# Reading a minibinder's interface with a TonB C-terminal domain

The starting design is a 73-residue minibinder that lays its first strand along a strand of its target, a TonB C-terminal domain-containing protein from Rubricoccus marinus.

Target: MAPVDPRDQPLADWNAVADSVGYPELARRARIEATVPATVRLDARGRAARVEVSSASAIHVMLRDAAEDGLKSAVYEPAQRGTNPFAGDVDVVVIFRSRLCGTPVRF

Starting binder: SRVLREYGFSEAEARRIEEALRHYDIIVFYDERDGRLRAIVFDDGTVITEDTLRRIGRAGARELLRLAERRAA

The predicted pose of the binder on its target:
Amino acid sequence: MAPVDPRDQPLADWNAVADSVGYPELARRARIEATVPATVRLDARGRAARVEVSSASAIHVMLRDAAEDGLKSAVYEPAQRGTNPFAGDVDVVVIFRSRLCGTPVRF
Amino acid sequence: SRVLREYGFSEAEARRIEEALRHYDIIVFYDERDGRLRAIVFDDGTVITEDTLRRIGRAGARELLRLAERRAA
Repeated sequence: MAPVDPRDQPLADWNAVADSVGYPELARRARIEATVPATVRLDARGRAARVEVSSASAIHVMLRDAAEDGLKSAVYEPAQRGTNPFAGDVDVVVIFRSRLCGTPVRF
Repeated sequence: SRVLREYGFSEAEARRIEEALRHYDIIVFYDERDGRLRAIVFDDGTVITEDTLRRIGRAGARELLRLAERRAA
């Protein structure tokens, strides 16, 4: 009875997100890295109506654009209250890390 | 190392994984709402998600570590 369905929050298809966000080849060759906080604003159908990426100056435009474009084209499921979908947000941090020269990622 | 501890990896094993990953161009996705790592994408197109780890279990995750260490060498 309670709204115990974990679906009352939006869900990302993380395989789709992973497939949609690429590490641009030029950025990889240049060893350009970024940590890109982003909010994906979903409509009630689960489509990414808007992707808001951090405007921090340390984030190279190539990687900001890669995150934005990929998150915009990925697959999501909307938040639901009962059987009624509604608009909601997915908050994600996308970290691009270059081999051998990058900051370590800790899990 | 929070995710790795849930699968029973020691601190030393977690550091081995983190060191092996330094040899790859990767993209890491965190869900900021709960702070959970959701996906890692490697430069060869390999994707490891939280669901991947659930499906293969602890033994499968250790096998993936062994393979990653061989590639890093």

Every structure and effect described here is computed, not measured.

Binder I26, V28, Y30 and E32 form backbone hydrogen bonds with target R97, I95, V93 and D91. Binder I27 and F29 cover a largely hydrophobic patch that includes target W14, V21 and F96, while binder D25 forms a salt bridge with target R28. Each variant is built on the baseline, the best design so far, and swaps always name binder residues.

## 1. Y30R and E32A

Q: True or false: this variant is predicted to bind less tightly than the baseline.

A: False; predicted binding is roughly equal, so the baseline stays. Both positions keep their backbone bonds to target V93 and D91, and R30 lies against target I95 as tyrosine did. Backbone pairing may explain the tolerance.

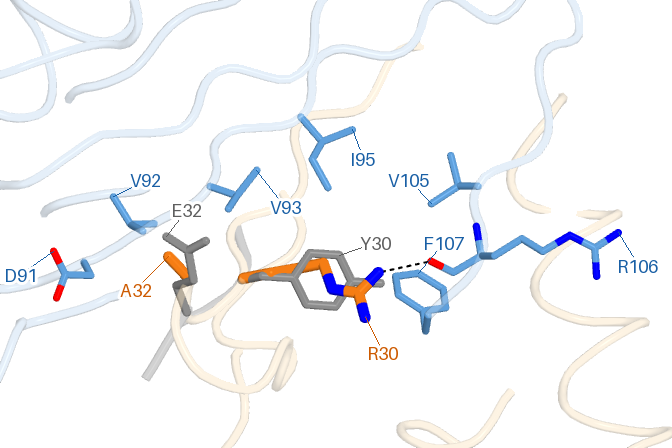
Y30R and E32A near target D91, V93 and I95, with old side chains gray, new ones orange and target residues blue. The close-ups each come from a single predicted structure, whose polar contacts are dashed; a bond that most other predictions lack is treated as absent in the text.

## 2. H23Y and Y30R

Q: Consider this pair. Does it raise, lower or preserve predicted binding?

A: Preserves it, and neither swap is kept. At the end of the first helix, tyrosine takes over histidine's contact with target L100, while R30 retains the strand contacts.

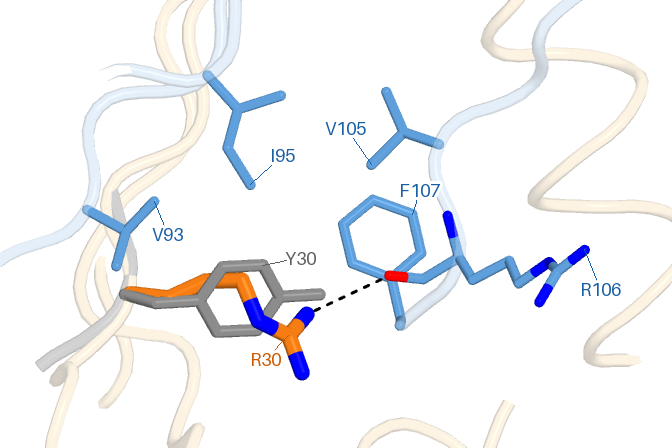
Y30R beside target V93, I95 and R106.

## 3. Y24F and R38E

Q: Briefly: these swaps and predicted binding?

A: They impair it and are dropped. Loop position 24 only grazes target R97 to R99, with or without its hydroxyl. On the second strand, E38 keeps arginine's contact with target W14 and adds a hydrogen bond, but binder E32 loses its packing against target D91. Neither swap can be singled out.

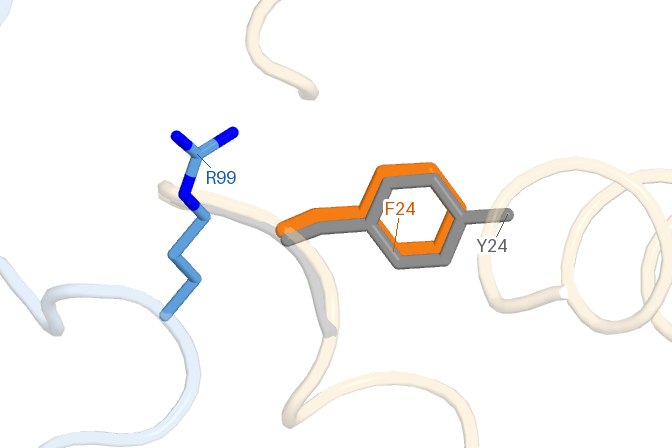
Y24F near target R99.

## 4. H23Y and I26R

Q: Would ordering this variant give me a better binder, by prediction?

A: Yes, and it becomes the baseline. R26 keeps the backbone bond to target R97 and now also lies against it, plausibly through its long aliphatic stem. Binder Y23 leaves target L100 and only brushes R99. Elsewhere, binder R33 and D43 gain salt bridges to target D91 and R28. The swaps share the credit.

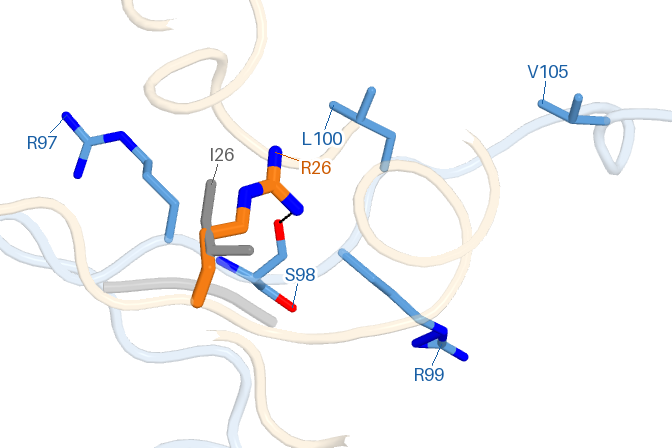
I26R beside target R97, S98 and R99.

## 5. Y23F and D31E

Q: True or false: this variant is predicted to bind less tightly than the baseline.

A: True, much less tightly, and it is dropped. F23 has no lasting target contact. On the first strand, D31 only skimmed target D91, whereas the longer E31 reaches target W14 and V90. The binder shifts, and its I27 loses target V21, so the added reach may disturb the fit.

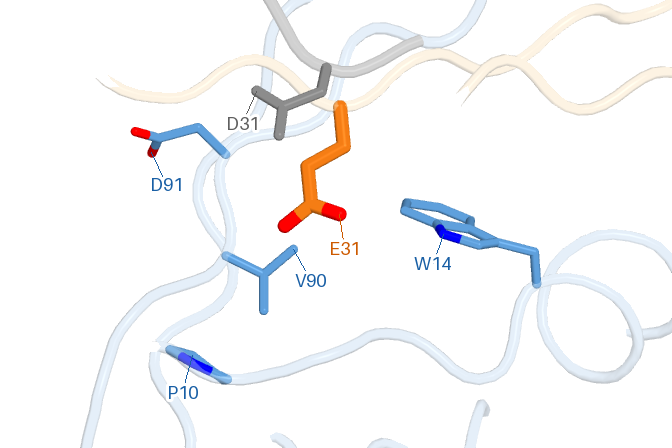
D31E near target W14, V90 and D91.

## 6. E18W

Q: Consider E18W. Does it raise, lower or preserve predicted binding?

A: Lowers it sharply, so the baseline stays. Neither residue holds a contact with the target from this first-helix position. Binder V28 loses target I95 and R33 loses its salt bridge, suggesting an indirect effect of the bulky ring.

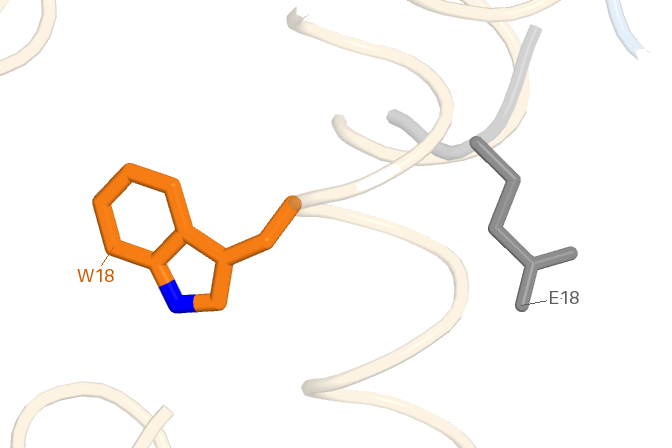
E18W, with the old binder laid onto the new pose and no target residue close enough to draw.

## 7. E19L

Q: Briefly: E19L and predicted binding?

A: Improves it, giving a new baseline. Neither side chain touches the target consistently, but nearby binder L21 and R22 gain backbone bonds to target L100, and R22 also to C101. Leucine favors helices and may settle this helix's end against the target loop.

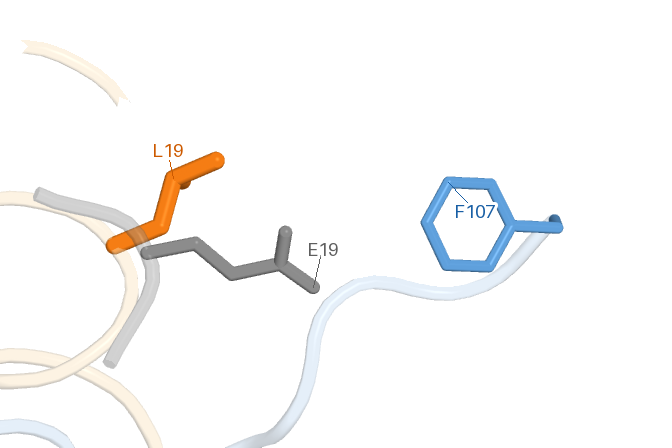
E19L near target F107.

## 8. I27N and R71Q

Q: Would ordering this variant give me a better binder, by prediction?

A: No, a much worse one, and it is dropped. I27 nestled against target V21, G22, Y23 and F96. Polar asparagine keeps only the F96 packing and bonds to V21's backbone, probably a poor trade on a hydrophobic patch. In the binder's tail, Q71 also gives up arginine's contacts with target E33 and R97.

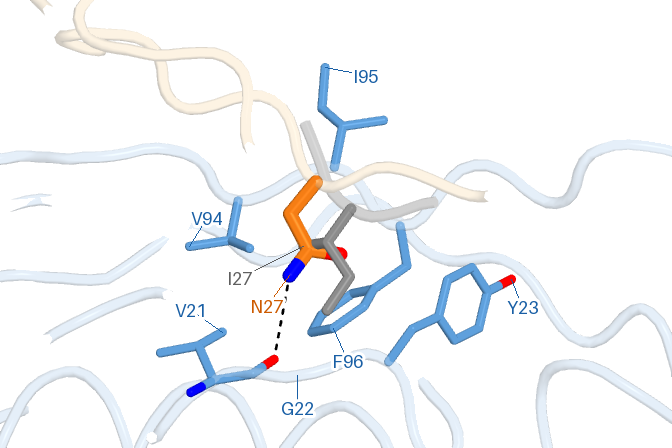
I27N among target V21, G22, Y23 and F96.

## 9. Y30R and I56V

Q: True or false: this variant is predicted to bind less tightly than the baseline.

A: False; it is predicted to bind more tightly and becomes the baseline. Y30 here touched only target V93, while R30 spans V93 and I95, and binder E32 regains its backbone bond to target D91. Position 56, in the second helix, stays off the interface. Earlier pairs containing Y30R were neutral, so the gain may depend on I56V or on the changed baseline.

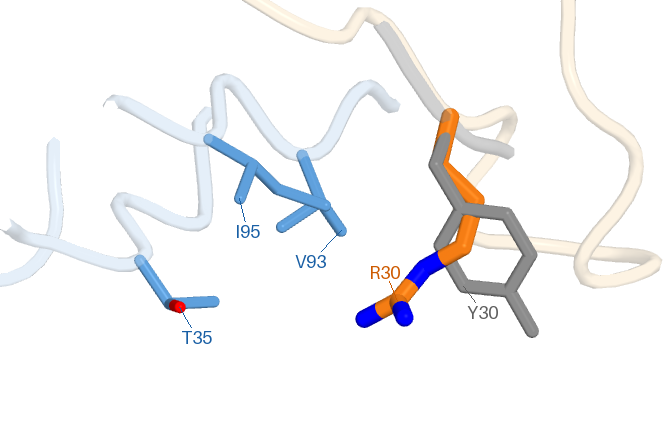
Y30R beside target T35, V93 and I95.

## 10. R26E and V47R

Q: Consider this pair. Does it raise, lower or preserve predicted binding?

A: Lowers it, and both are dropped. E26 still contacts target R97 but lacks arginine's bond to the backbone of target S98. On the third strand, V47 hardly reached the target, whereas R47 forms a salt bridge with target D19. That apparently fails to offset the losses, which include the helix's bonds to target L100 and C101.

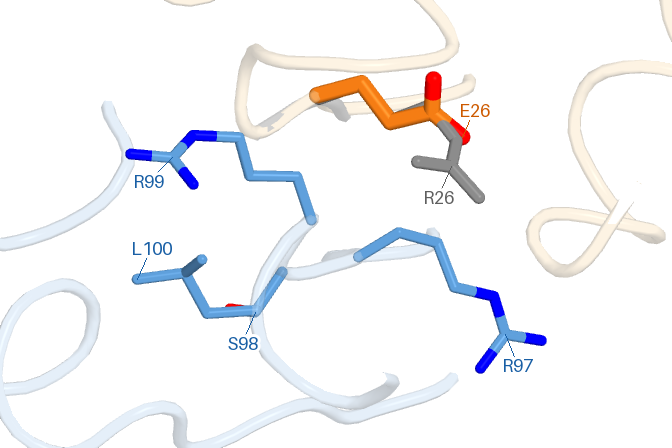
R26E beside target R97, S98 and R99.

## 11. T49Y and E50Y

Q: Briefly: these swaps and predicted binding?

A: They impair it badly, so the baseline stays. Y49 turns threonine's slight touch on target N15 into packing, but Y50 loses glutamate's contact with target W14. Binder F29 also loses target V92. Two large rings may fit poorly beside this target helix.

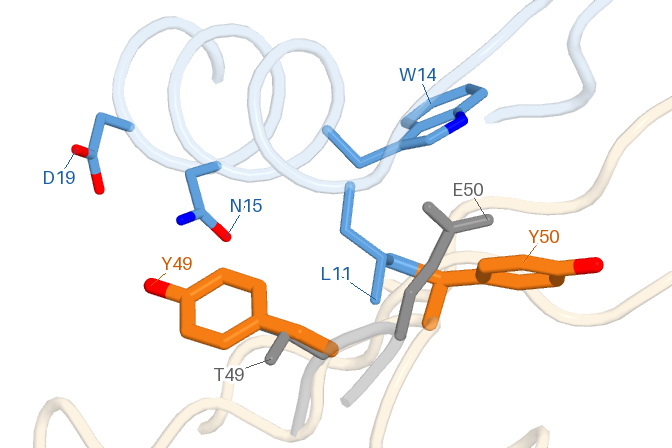
T49Y and E50Y near target W14 and N15.

## 12. L21F and A39E

Q: Would ordering this variant give me a better binder, by prediction?

A: No, a far worse one, and it is dropped. L21 bonded to the backbone of target L100, and second-strand A39 sat lightly by target W14 and A18. The variant has no reliable placement, so its contacts cannot be read. Added bulk or a partly buried charge could be responsible.

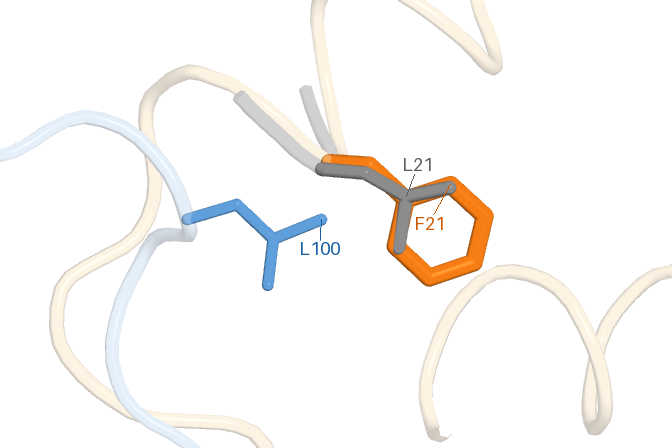
L21F near target L100, with the variant laid onto the earlier design's pose.

## 13. A68K

Q: True or false: this variant is predicted to bind less tightly than the baseline.

A: True, by a wide margin, and it is dropped. In the third helix, A68 lay just within reach of target R97. Lysine finds no stable contact, the binder shifts, and the bonds to target L100 and C101 disappear. A long, positive side chain may crowd this spot or repel that arginine.

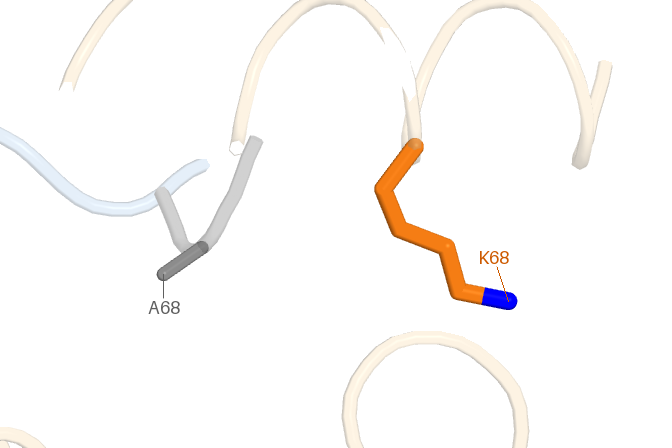
A68K, with the old binder laid onto the new pose and no target residue close enough to draw.

## 14. R71K

Q: Consider R71K. Does it raise, lower or preserve predicted binding?

A: Preserves it, so R71 stays. Lysine rests against target E33 and R97 as arginine did, suggesting that either long, positive side chain serves.

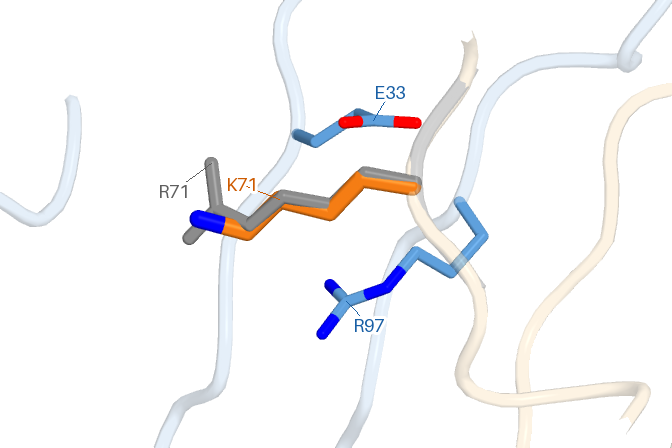
R71K beside target E33 and R97.

## 15. A39I and A72Q

Q: Briefly: these swaps and predicted binding?

A: They impair it severely and are dropped. The binder docks differently: I39, replacing a marginal alanine contact, meets target A18 and V92 and pairs with the backbone of target V93 and I95, formerly the first strand's partners. Q72 loses alanine's backbone bond to target E33. Position 39 may need to stay small, though it is never changed alone.

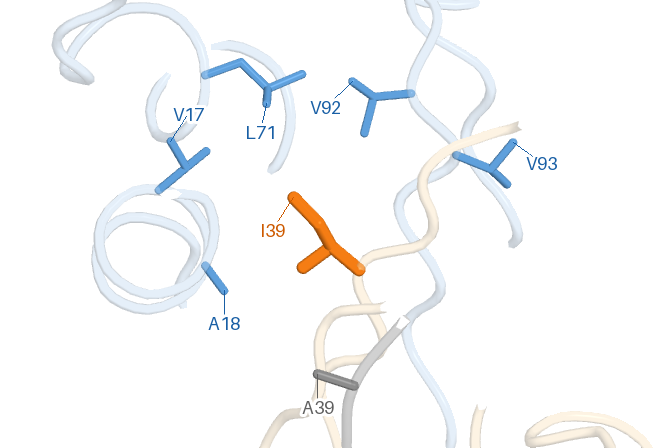
A39I near target A18, V92 and V93, with the old binder laid onto the new pose.

## 16. D31I

Q: Would ordering D31I give me a better binder, by prediction?

A: No, a far worse one, with no dependable pose, so D31 stays. Its faint contact with target D91 does not explain this. Since the D31E variant also fared badly, aspartate may help shape the end of the binder's strand.

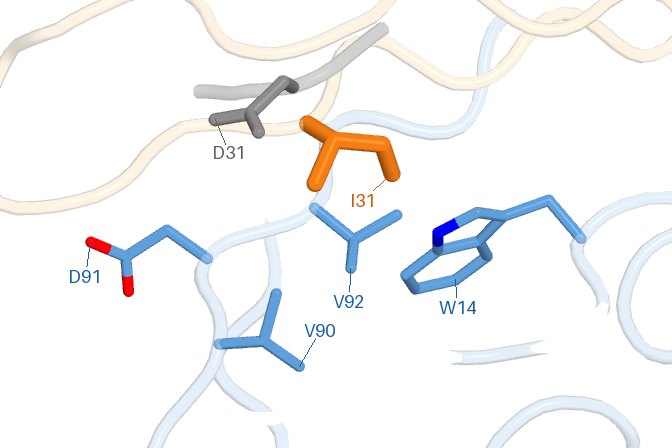
D31I near target W14, V90 and D91.

## 17. E50R and R71Y

Q: True or false: this variant is predicted to bind less tightly than the baseline.

A: True, far less tightly, and it is dropped. R50 loses glutamate's contact with target W14, and Y71 loses arginine's with target E33 and R97. Either loss could matter, and both echo earlier variants at these positions.

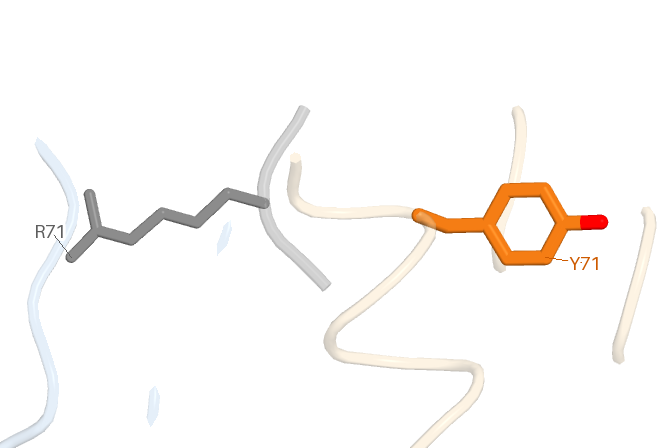
R71Y, with the old binder laid onto the new pose and no target residue close enough to draw.

## 18. R33K and E69R

Q: Consider this pair. Does it raise, lower or preserve predicted binding?

A: Lowers it greatly, so the baseline stays. Loop residue K33 lacks arginine's hydrogen bond to target Q9. In the third helix, E69 touched target I95 and bonded through its backbone to target R97, whereas R69 meets target F107 instead. Reversing the charge near R97 may contribute.

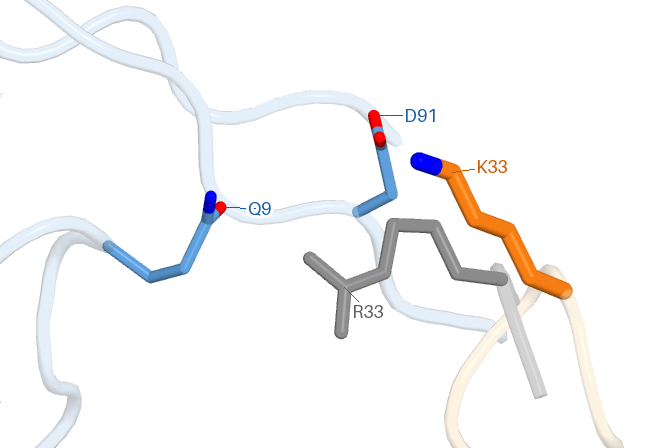
R33K near target Q9 and D91.

## 19. E32R

Q: Briefly: E32R and predicted binding?

A: No real effect, so E32 stays. Arginine keeps the backbone bond to target D91, removes the like-charge pairing with it, and adds contacts with target P37 and T39. As with E32A, the backbone seems to matter more than the side chain.

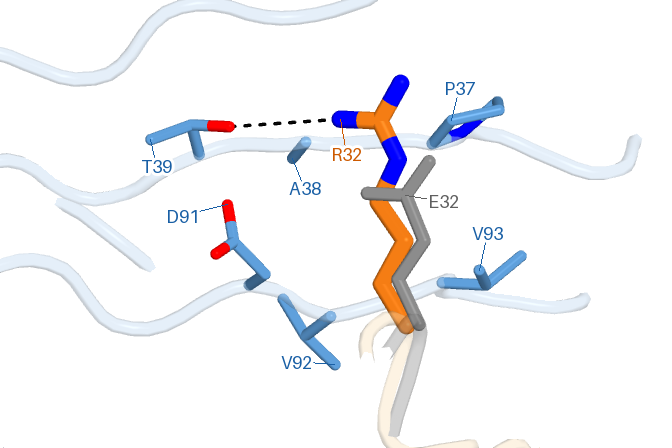
E32R among target P37, T39, D91 and V93.

## What this target wants from a binder

The best design is variant 9, carrying E19L, H23Y, I26R, Y30R and I56V. It has a confidently modelled interface and is predicted to bind far better than the start.

Final binder: SRVLREYGFSEAEARRIELALRYYDRIVFRDERDGRLRAIVFDDGTVITEDTLRRVGRAGARELLRLAERRAA

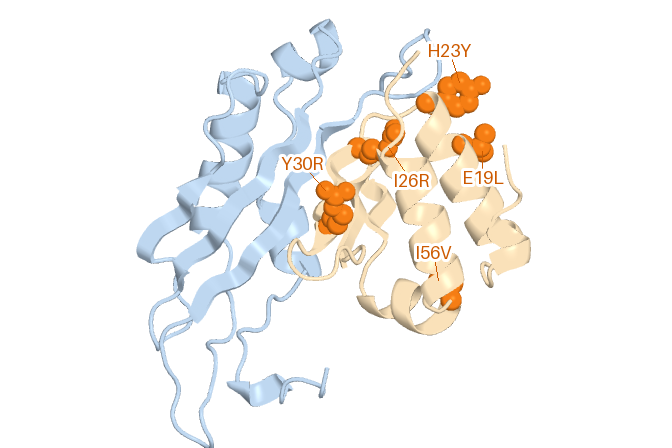
The final complex, with the target pale blue, the binder pale orange and side chains that differ from the start as orange spheres.

The predictions favor a binder strand paired with target D91 to R97 through positions 26, 28, 30 and 32. Arginine suits 26 and 30, while 32 is tolerant. Hydrophobic I27 and F29 cover the adjoining patch, and acidic D25 and D43 meet target R28.

Around this core, the predictions favor leucine at 19, with the first helix's end bonded to target L100 and C101, and a long, positive residue at 71. They support keeping binder D31 and, less certainly because they changed only in pairs, R33, E50 and E69.

They disfavor bulk at binder positions 18 and 68, and probably bulk at 39 or a polar residue at 27. New contacts bring no predicted gain in the variants where the binder moves off its original pose.